# Shaping a minibinder against nucleoid-associated protein CCNA_00269

The surface that the binder covered on CCNA_00269, a nucleoid-associated protein from Caulobacter vibrioides, was rich in leucine, methionine and glutamine. It spanned helical stretches near both ends of the target chain and a glycine-rich C-terminal tail. The 78-residue binder met it with an N-terminal loop and its first and third helices.

Target sequence: MKDLGGLMKQAQAMQQKLADAQARLAETTVDGTSGGGMVTVTLMGNGELVRVLMDESLVQPGEGEVIADLIIAAHADAKKKLDAKQAQMMQDAAGPMAGLMGGLPGMKF

Starting binder sequence: GPPEPVPLPPGMLPSFKRLVVLGAHIYMLLQGIDDDEELRRYARENYGVEDPEELDEIVRNAKEVTRRLLEAAEHHHH

In silico complex, binder last:
Amino acid sequence: MKDLGGLMKQAQAMQQKLADAQARLAETTVDGTSGGGMVTVTLMGNGELVRVLMDESLVQPGEGEVIADLIIAAHADAKKKLDAKQAQMMQDAAGPMAGLMGGLPGMKF
Amino acid sequence: GPPEPVPLPPGMLPSFKRLVVLGAHIYMLLQGIDDDEELRRYARENYGVEDPEELDEIVRNAKEVTRRLLEAAEHHHH
Repeated sequence: MKDLGGLMKQAQAMQQKLADAQARLAETTVDGTSGGGMVTVTLMGNGELVRVLMDESLVQPGEGEVIADLIIAAHADAKKKLDAKQAQMMQDAAGPMAGLMGGLPGMKF
Repeated sequence: GPPEPVPLPPGMLPSFKRLVVLGAHIYMLLQGIDDDEELRRYARENYGVEDPEELDEIVRNAKEVTRRLLEAAEHHHH
């Protein structure tokens, strides 16, 4: 039936976009900051922490708890940005099908 | 047969695997494969879904979206 041809094209497009999103995510890095830029955390698209940069003025005796808090905050900022990128990629991949997912548990982005 | 699985890196949002399984279900249907156990096995083996309730939900969701898609295509023809 002609309806099956259209469904096939939509399914193939979604499959390609999911594979593309995965490939782009594997090449993605995201930076998060805290302390007005004094700490920067870098995550890979898979969530792997690969870099922490700290302003030299932070690195002083007795500042360990402050430094740890700033790293956690920078990581939270990076994670928020990574989640937003993933959500956008999934919305793009779902395309027209996104409108058919309403009310289904676990199908939100 | 089922489509080549899309890799899921750690930290991916949980809904990503549900979209991948939805795509796999549609692909299987277009090849004449309509078997819930085949789709469960695909989700389990390729995406590590072990919780039976999660497996059932994933399969139900994929089938419902596909049903809605097919219904929308039929009404577009009318």

Every structure and binding change described here came from a computational prediction, not from observation. A script chose the edits, all in the binder, and each variant was built from and compared with the working design, the best one up to that point.

## Variant 1

Leucine 13 was changed to tyrosine and glutamate 57 to alanine. In the binder's loop, Leu13 had touched target Gln86, Ala87 and Met90, with a backbone hydrogen bond to Gln86. Glu57, in helix 3, had rested on target Pro105.

Predicted affinity decreased, and the pair was dropped. No reliable pose emerged, so neither edit could be blamed individually.

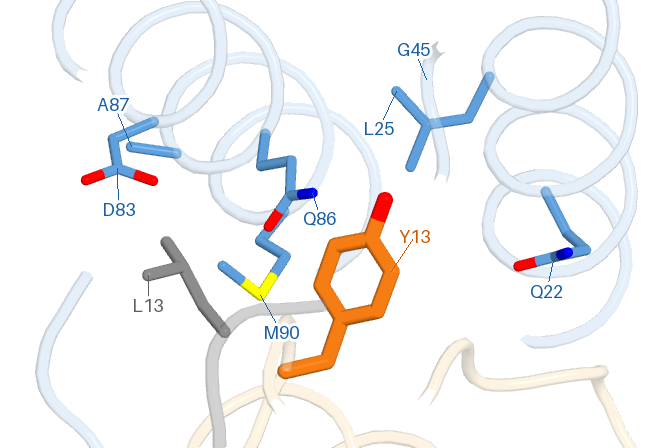
Leucine 13 to tyrosine, laid onto the earlier design's pose near target Gln86, Ala87 and Met90, with the old side chain gray, the new one orange and target residues blue. Dashes in these pictures mark polar contacts in a single prediction; the description keeps to bonds found in a majority of the models.

## Variant 2

The edits were proline 7 to threonine and arginine 68 to asparagine. Loop residue Pro7 had lain against target Gln22. From helix 3, Arg68 had hydrogen-bonded to the backbone of target Leu100 and Gly102 and touched Leu100 and Leu104.

This variant was predicted to bind more weakly and was discarded. Its position on the target was uncertain. Asparagine may have been too short to replace arginine, or the loop may have needed proline's stiffness.

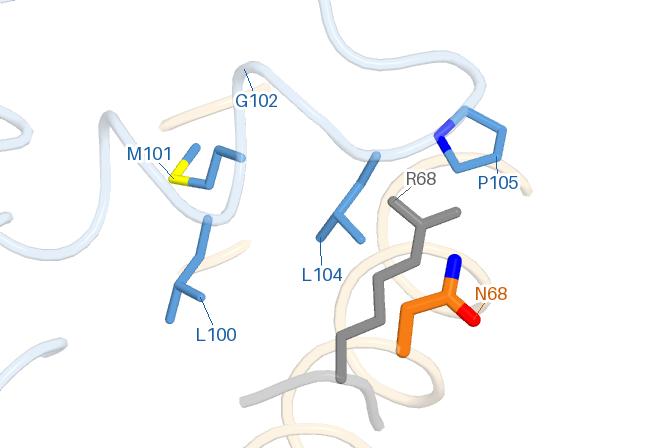
Arginine 68 to asparagine, with target Leu100, Gly102 and Leu104.

## Variant 3

Glutamate 57, which touched target Pro105, was changed to serine.

Predicted affinity held about level, and the working design stood. Serine only grazed Pro105, suggesting that glutamate's charge and packing had contributed little.

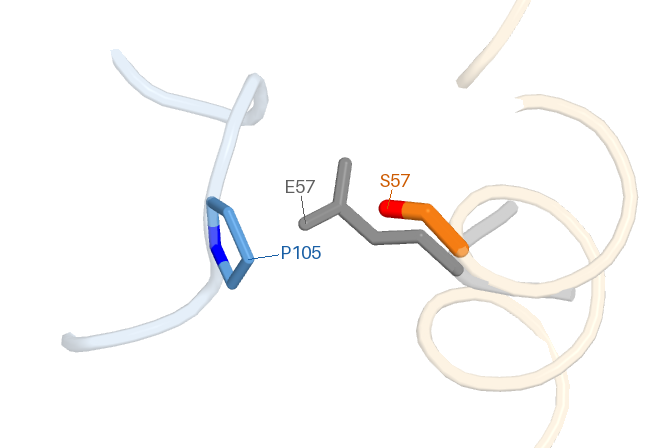
Glutamate 57 to serine, beside target Pro105.

## Variant 4

Helix 3 received two edits, arginine 68 to glutamate and leucine 69 to isoleucine. Arg68 had bonded to the target's backbone, while Leu69 had nestled among target Leu7, Met97 and Leu100.

The pair was predicted to diminish binding and was rejected. The model could not place the binder with confidence. Glutamate cannot donate hydrogen bonds as arginine does, a plausible cause, although isoleucine's different branching might also have mattered.

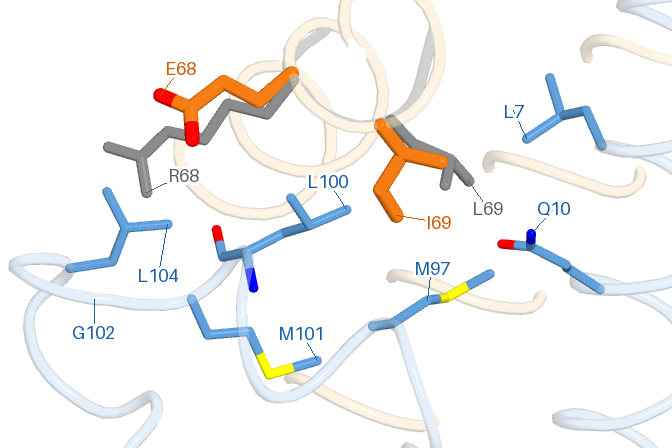
Arginine 68 to glutamate and leucine 69 to isoleucine, laid onto the earlier design's pose near target Leu7, Met97, Leu100 and Gly102.

## Variant 5

Glutamate 74 was changed to arginine. This helix 3 residue had made no lasting contact with the target.

The edit was predicted to leave binding essentially unchanged and was not kept. Arginine found no steady partner either, which probably explained why reversing the charge did so little.

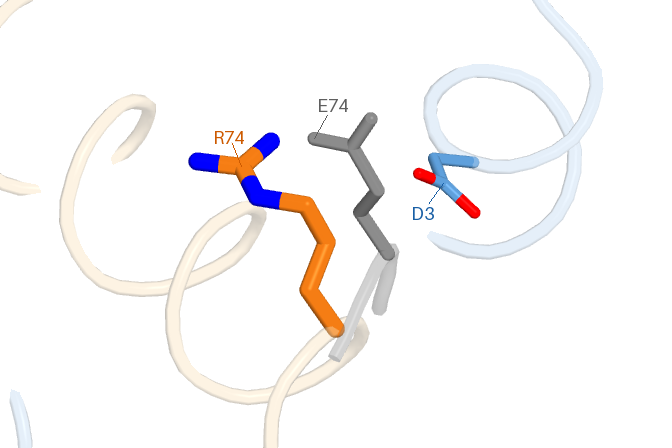
Glutamate 74 to arginine, with target Asp3.

## Variant 6

Next came arginine 18 to threonine and glutamate 74 to asparagine. Arg18, in helix 1, had hydrogen-bonded to the backbone of target Pro105 and touched Gly106 and Met107. Glu74 had no regular partner.

With predicted affinity about the same, the starting design remained in place. Thr18 retained contact with target Met107, and Asn74 brushed target Asp3. The binder's loop also lost its backbone bonds to target Gln86, so these and the arginine's bond appeared dispensable in this setting.

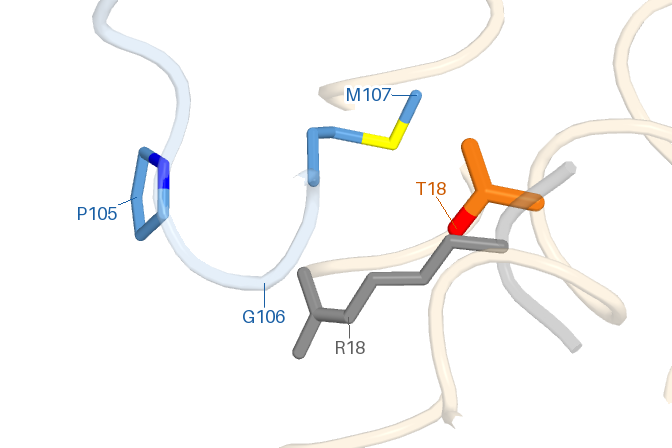
Arginine 18 to threonine, with target Pro105, Gly106 and Met107.

## Variant 7

Proline 7 was changed to tyrosine and valine 20 to isoleucine. Pro7 had contacted target Gln22, and Val20, in helix 1, target Leu18.

The variant was predicted to bind more weakly and was set aside. Without a dependable pose, crowding by the larger side chains could not be distinguished from loosening of the loop.

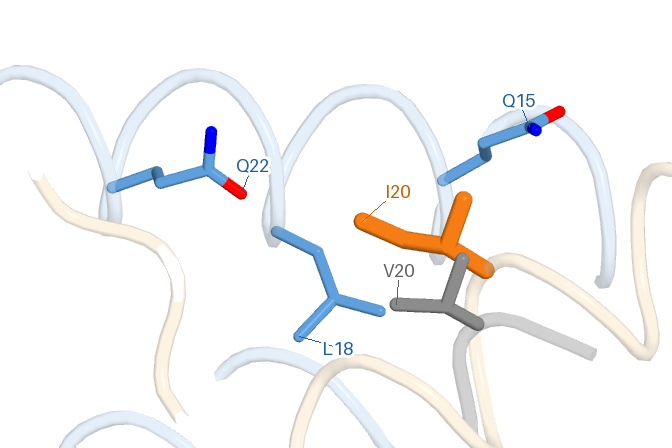
Valine 20 to isoleucine, with target Gln15, Leu18 and Gln22.

## Variant 8

Phenylalanine 16 was changed to asparagine. Its ring had reached from helix 1 to target Leu18 and Met90.

Predicted affinity decreased, so phenylalanine stayed. The modelled arrangement was unreliable, but a small polar amide would likely cover these two greasy side chains poorly.

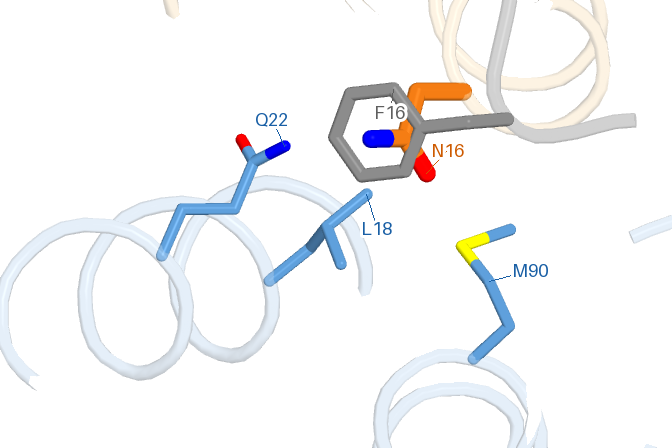
Phenylalanine 16 to asparagine, with target Leu18, Gln22 and Met90.

## Variant 9

Leucine 13 was changed to proline. Just ahead of helix 1, the leucine had touched target Gln86, Ala87 and Met90 and made a backbone hydrogen bond to Gln86.

This edit was predicted to boost binding greatly, and the variant became the working design. Pro13 kept only the packing against target Gln86, and binder Gly11 lost its bond to that residue too. Elsewhere, binder Phe16 reached target Gln22, Tyr27 reached target Gln12, and Leu22 shifted from target Met14 to Met101. Proline restricts backbone rotation, so it may have steadied the loop and seated the helix more favorably.

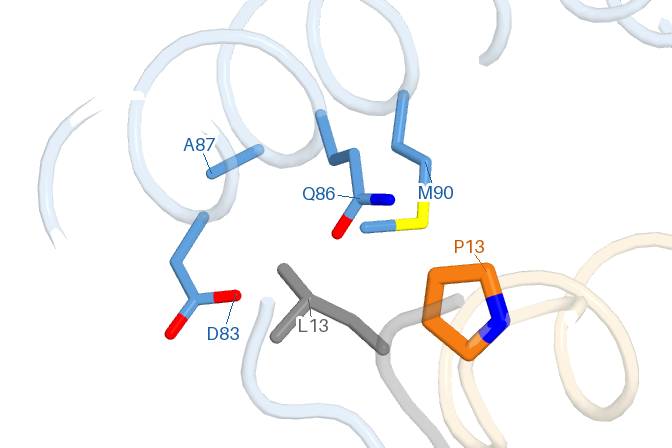
Leucine 13 to proline, with target Gln86, Ala87 and Met90.

## Variant 10

Two edits fell in helix 1, proline 14 to glycine and arginine 18 to glutamine. Pro14 had no steady target contact, and Arg18 now only skimmed target Pro105 and Gly106.

Predicted affinity decreased, and neither edit was retained. Gly14 likewise lacked a partner, while Gln18 lay against target Gly106 and Met107. Binder Leu22, Tyr27 and Leu30 lost contacts with target Met101, Met8 and Leu7, respectively. Flexible glycine may have unsettled the helix, but glutamine could equally have been responsible.

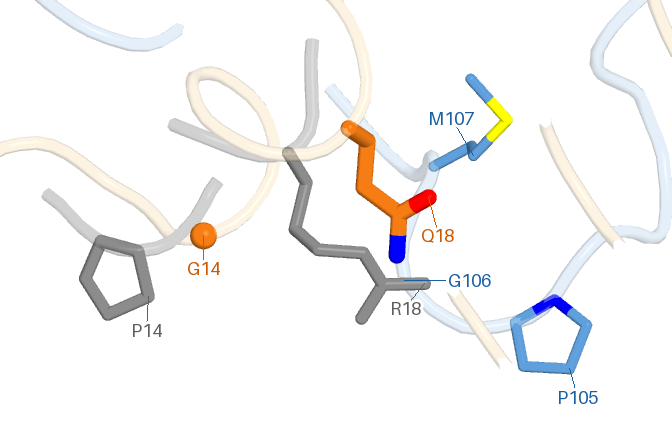
Proline 14 to glycine and arginine 18 to glutamine, with target Pro105, Gly106 and Met107.

## Variant 11

Valine 6 was changed to phenylalanine and glutamate 57 to methionine. In the loop, Val6 had touched target Gln15 and Ala19, while Glu57 had rested on target Pro105.

The variant was predicted to bind more tightly, and both edits entered the working design. Phe6 covered target Leu18 and Ala19, Met57 lay against Pro105, and binder Arg18 gained a hydrogen bond to the backbone of target Gly106. Both new side chains plausibly suited their nonpolar partners, but their contributions could not be separated.

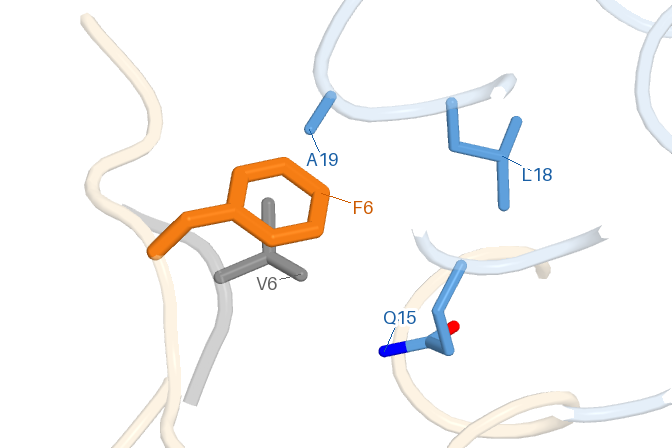
Valine 6 to phenylalanine, with target Gln15, Leu18 and Ala19.

## Variant 12

The single edit was arginine 18 to glutamine. The arginine had bonded to the backbone of target Gly106 and touched Gly106 and Met107.

Predicted affinity decreased sharply, and arginine was retained. Gln18 kept only the Met107 contact, and binder Leu22, Leu30 and Gln31 lost their hold on target Met101, Leu7 and Met8. Since threonine had been tolerated earlier without a hydrogen bond, the lost bond was an incomplete explanation. The wider shift along helix 1 may have mattered.

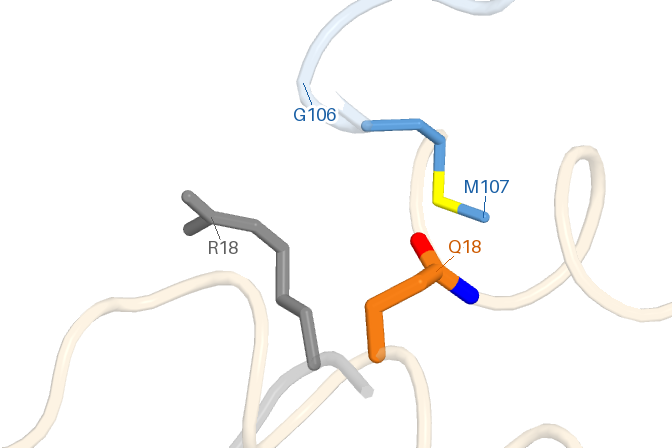
Arginine 18 to glutamine, with target Gly106 and Met107.

## Variant 13

Leucine 19 was changed to lysine and alanine 24 to glutamine, both in helix 1. Leu19 had sat among target Met14, Leu18, Met90, Met101 and Phe109. Ala24 had made a backbone hydrogen bond to target Gln15.

The variant was predicted to bind far more weakly and was dropped. Lys19 touched only the target's tail, at Met107 and Phe109, and bonded to the Met107 backbone. Gln24 packed against and bonded to target Gln15. Lysine's charge probably kept it out of the hydrophobic cluster, though that edit was not tested alone.

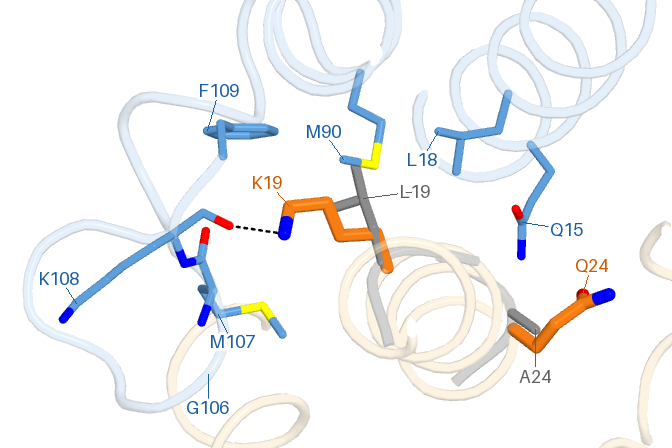
Leucine 19 to lysine and alanine 24 to glutamine, with target Gln15, Leu18, Met90, Met107 and Phe109.

## Variant 14

The edits were arginine 18 to lysine and leucine 19 to methionine. Arg18 had engaged target Gly106 and Met107, and Leu19 had filled the cluster around target Leu18, Met90 and Met101.

Predicted affinity scarcely moved, so the working design was unchanged. Met19 preserved leucine's contacts and added target Ala94, consistent with a site that accepts flexible hydrophobic chains. Lys18 merely grazed target Gly106, again suggesting that the arginine's bond was not essential.

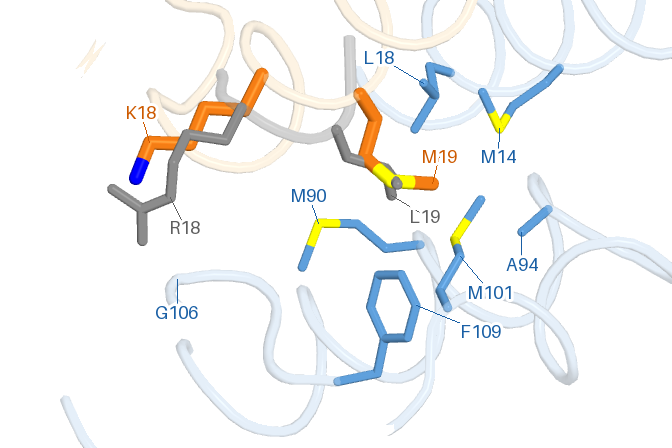
Arginine 18 to lysine and leucine 19 to methionine, with target Met14, Leu18, Met90, Met101 and Gly106.

## Variant 15

In the loop, phenylalanine 6 was changed to isoleucine and glycine 11 to proline. Phe6 had covered target Leu18 and Ala19, while Gly11 had just brushed target Asn46.

These edits were predicted to diminish binding and were discarded. Ile6 touched target Gln15 instead, Pro11 pressed on Asn46, and binder Val65 lost target Met101. Reduced nonpolar coverage or a loop strained by proline could each have accounted for the result.

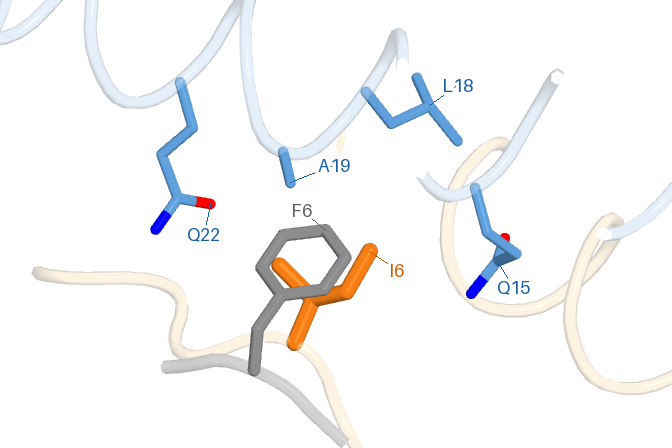
Phenylalanine 6 to isoleucine, with target Gln15, Leu18 and Ala19.

## Variant 16

Proline 9 was changed to serine and leucine 22 to methionine. Loop residue Pro9 had lain against target Gln22, and Leu22, in helix 1, against target Met101.

Predicted affinity increased, and both edits joined the working design. Ser9 kept its packing and added a backbone hydrogen bond to target Gln22. Met22 spanned target Met101 and Met107, and binder Leu19 also reached Met107. The new bond, methionine's longer reach, or both may have helped.

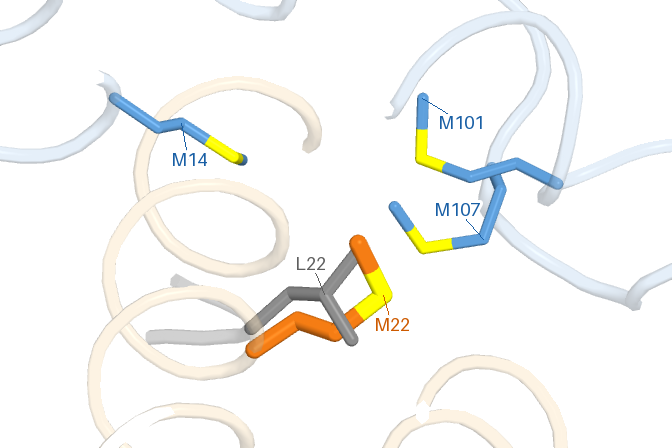
Leucine 22 to methionine, with target Met14, Met101 and Met107.

## Variant 17

Leucine 19 was changed to valine and glycine 23 to arginine. Leu19 had contacted target Met14, Leu18, Met90, Met101, Met107 and Phe109. One helical turn along, Gly23 had lightly touched target Ala11, Met14 and Gln15.

The variant was predicted to bind much more weakly and was rejected. Val19 reached only target Leu18, while Arg23 lay against target Met14 and Gln15 and bonded to Gln15. Valine may have underfilled the cluster, and arginine may have wedged the helices apart.

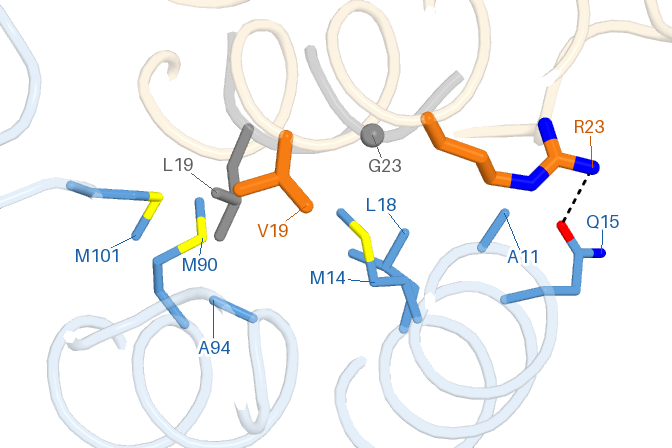
Leucine 19 to valine and glycine 23 to arginine, with target Met14, Gln15, Leu18, Met90 and Met101.

## The final design

Variant 16 was the best overall, with a confidently modelled interface and predicted affinity far above that of the start. It carried valine 6 to phenylalanine, proline 9 to serine, leucine 13 to proline, leucine 22 to methionine and glutamate 57 to methionine.

Final binder sequence: GPPEPFPLSPGMPPSFKRLVVMGAHIYMLLQGIDDDEELRRYARENYGVEDPEELDMIVRNAKEVTRRLLEAAEHHHH

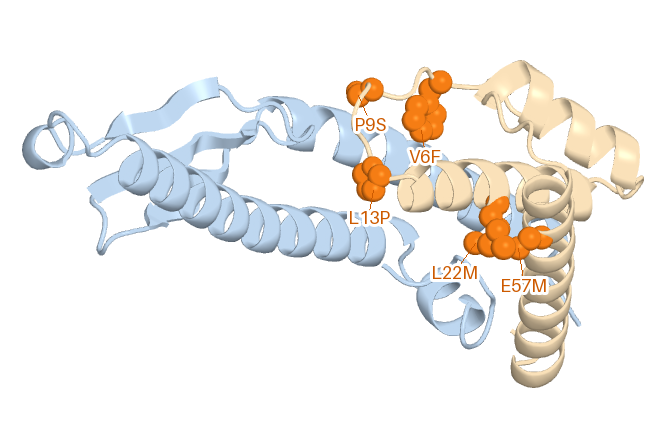
The final complex, with the target pale blue, the binder pale orange and side chains that differ from the start as orange spheres.

## What this target wants from a binder

The predictions favored a hydrophobic face on binder helix 1. Phe16 covered target Leu18 and Met90, leucine or methionine at position 19 filled the adjoining cluster, and Met22 reached target Met101 and Met107. Binder Tyr27 and Leu30 extended this face to target Met8, although neither was varied.

In the loop, proline at position 13 gave the clearest gain in predicted affinity. An aromatic ring at position 6 and serine at position 9 were favored as members of pairs. In helix 3, the preferred design kept Arg68 bonded to the target's backbone, Leu69 among nonpolar partners and Met57 on target Pro105. Position 74 appeared tolerant.

The predictions argued most directly against asparagine at binder position 16 and glutamine at position 18. On evidence from paired edits only, they also disfavored a charged or short side chain at 19, a bulky one at 23, glycine at 14, and replacing Pro7 or Arg68.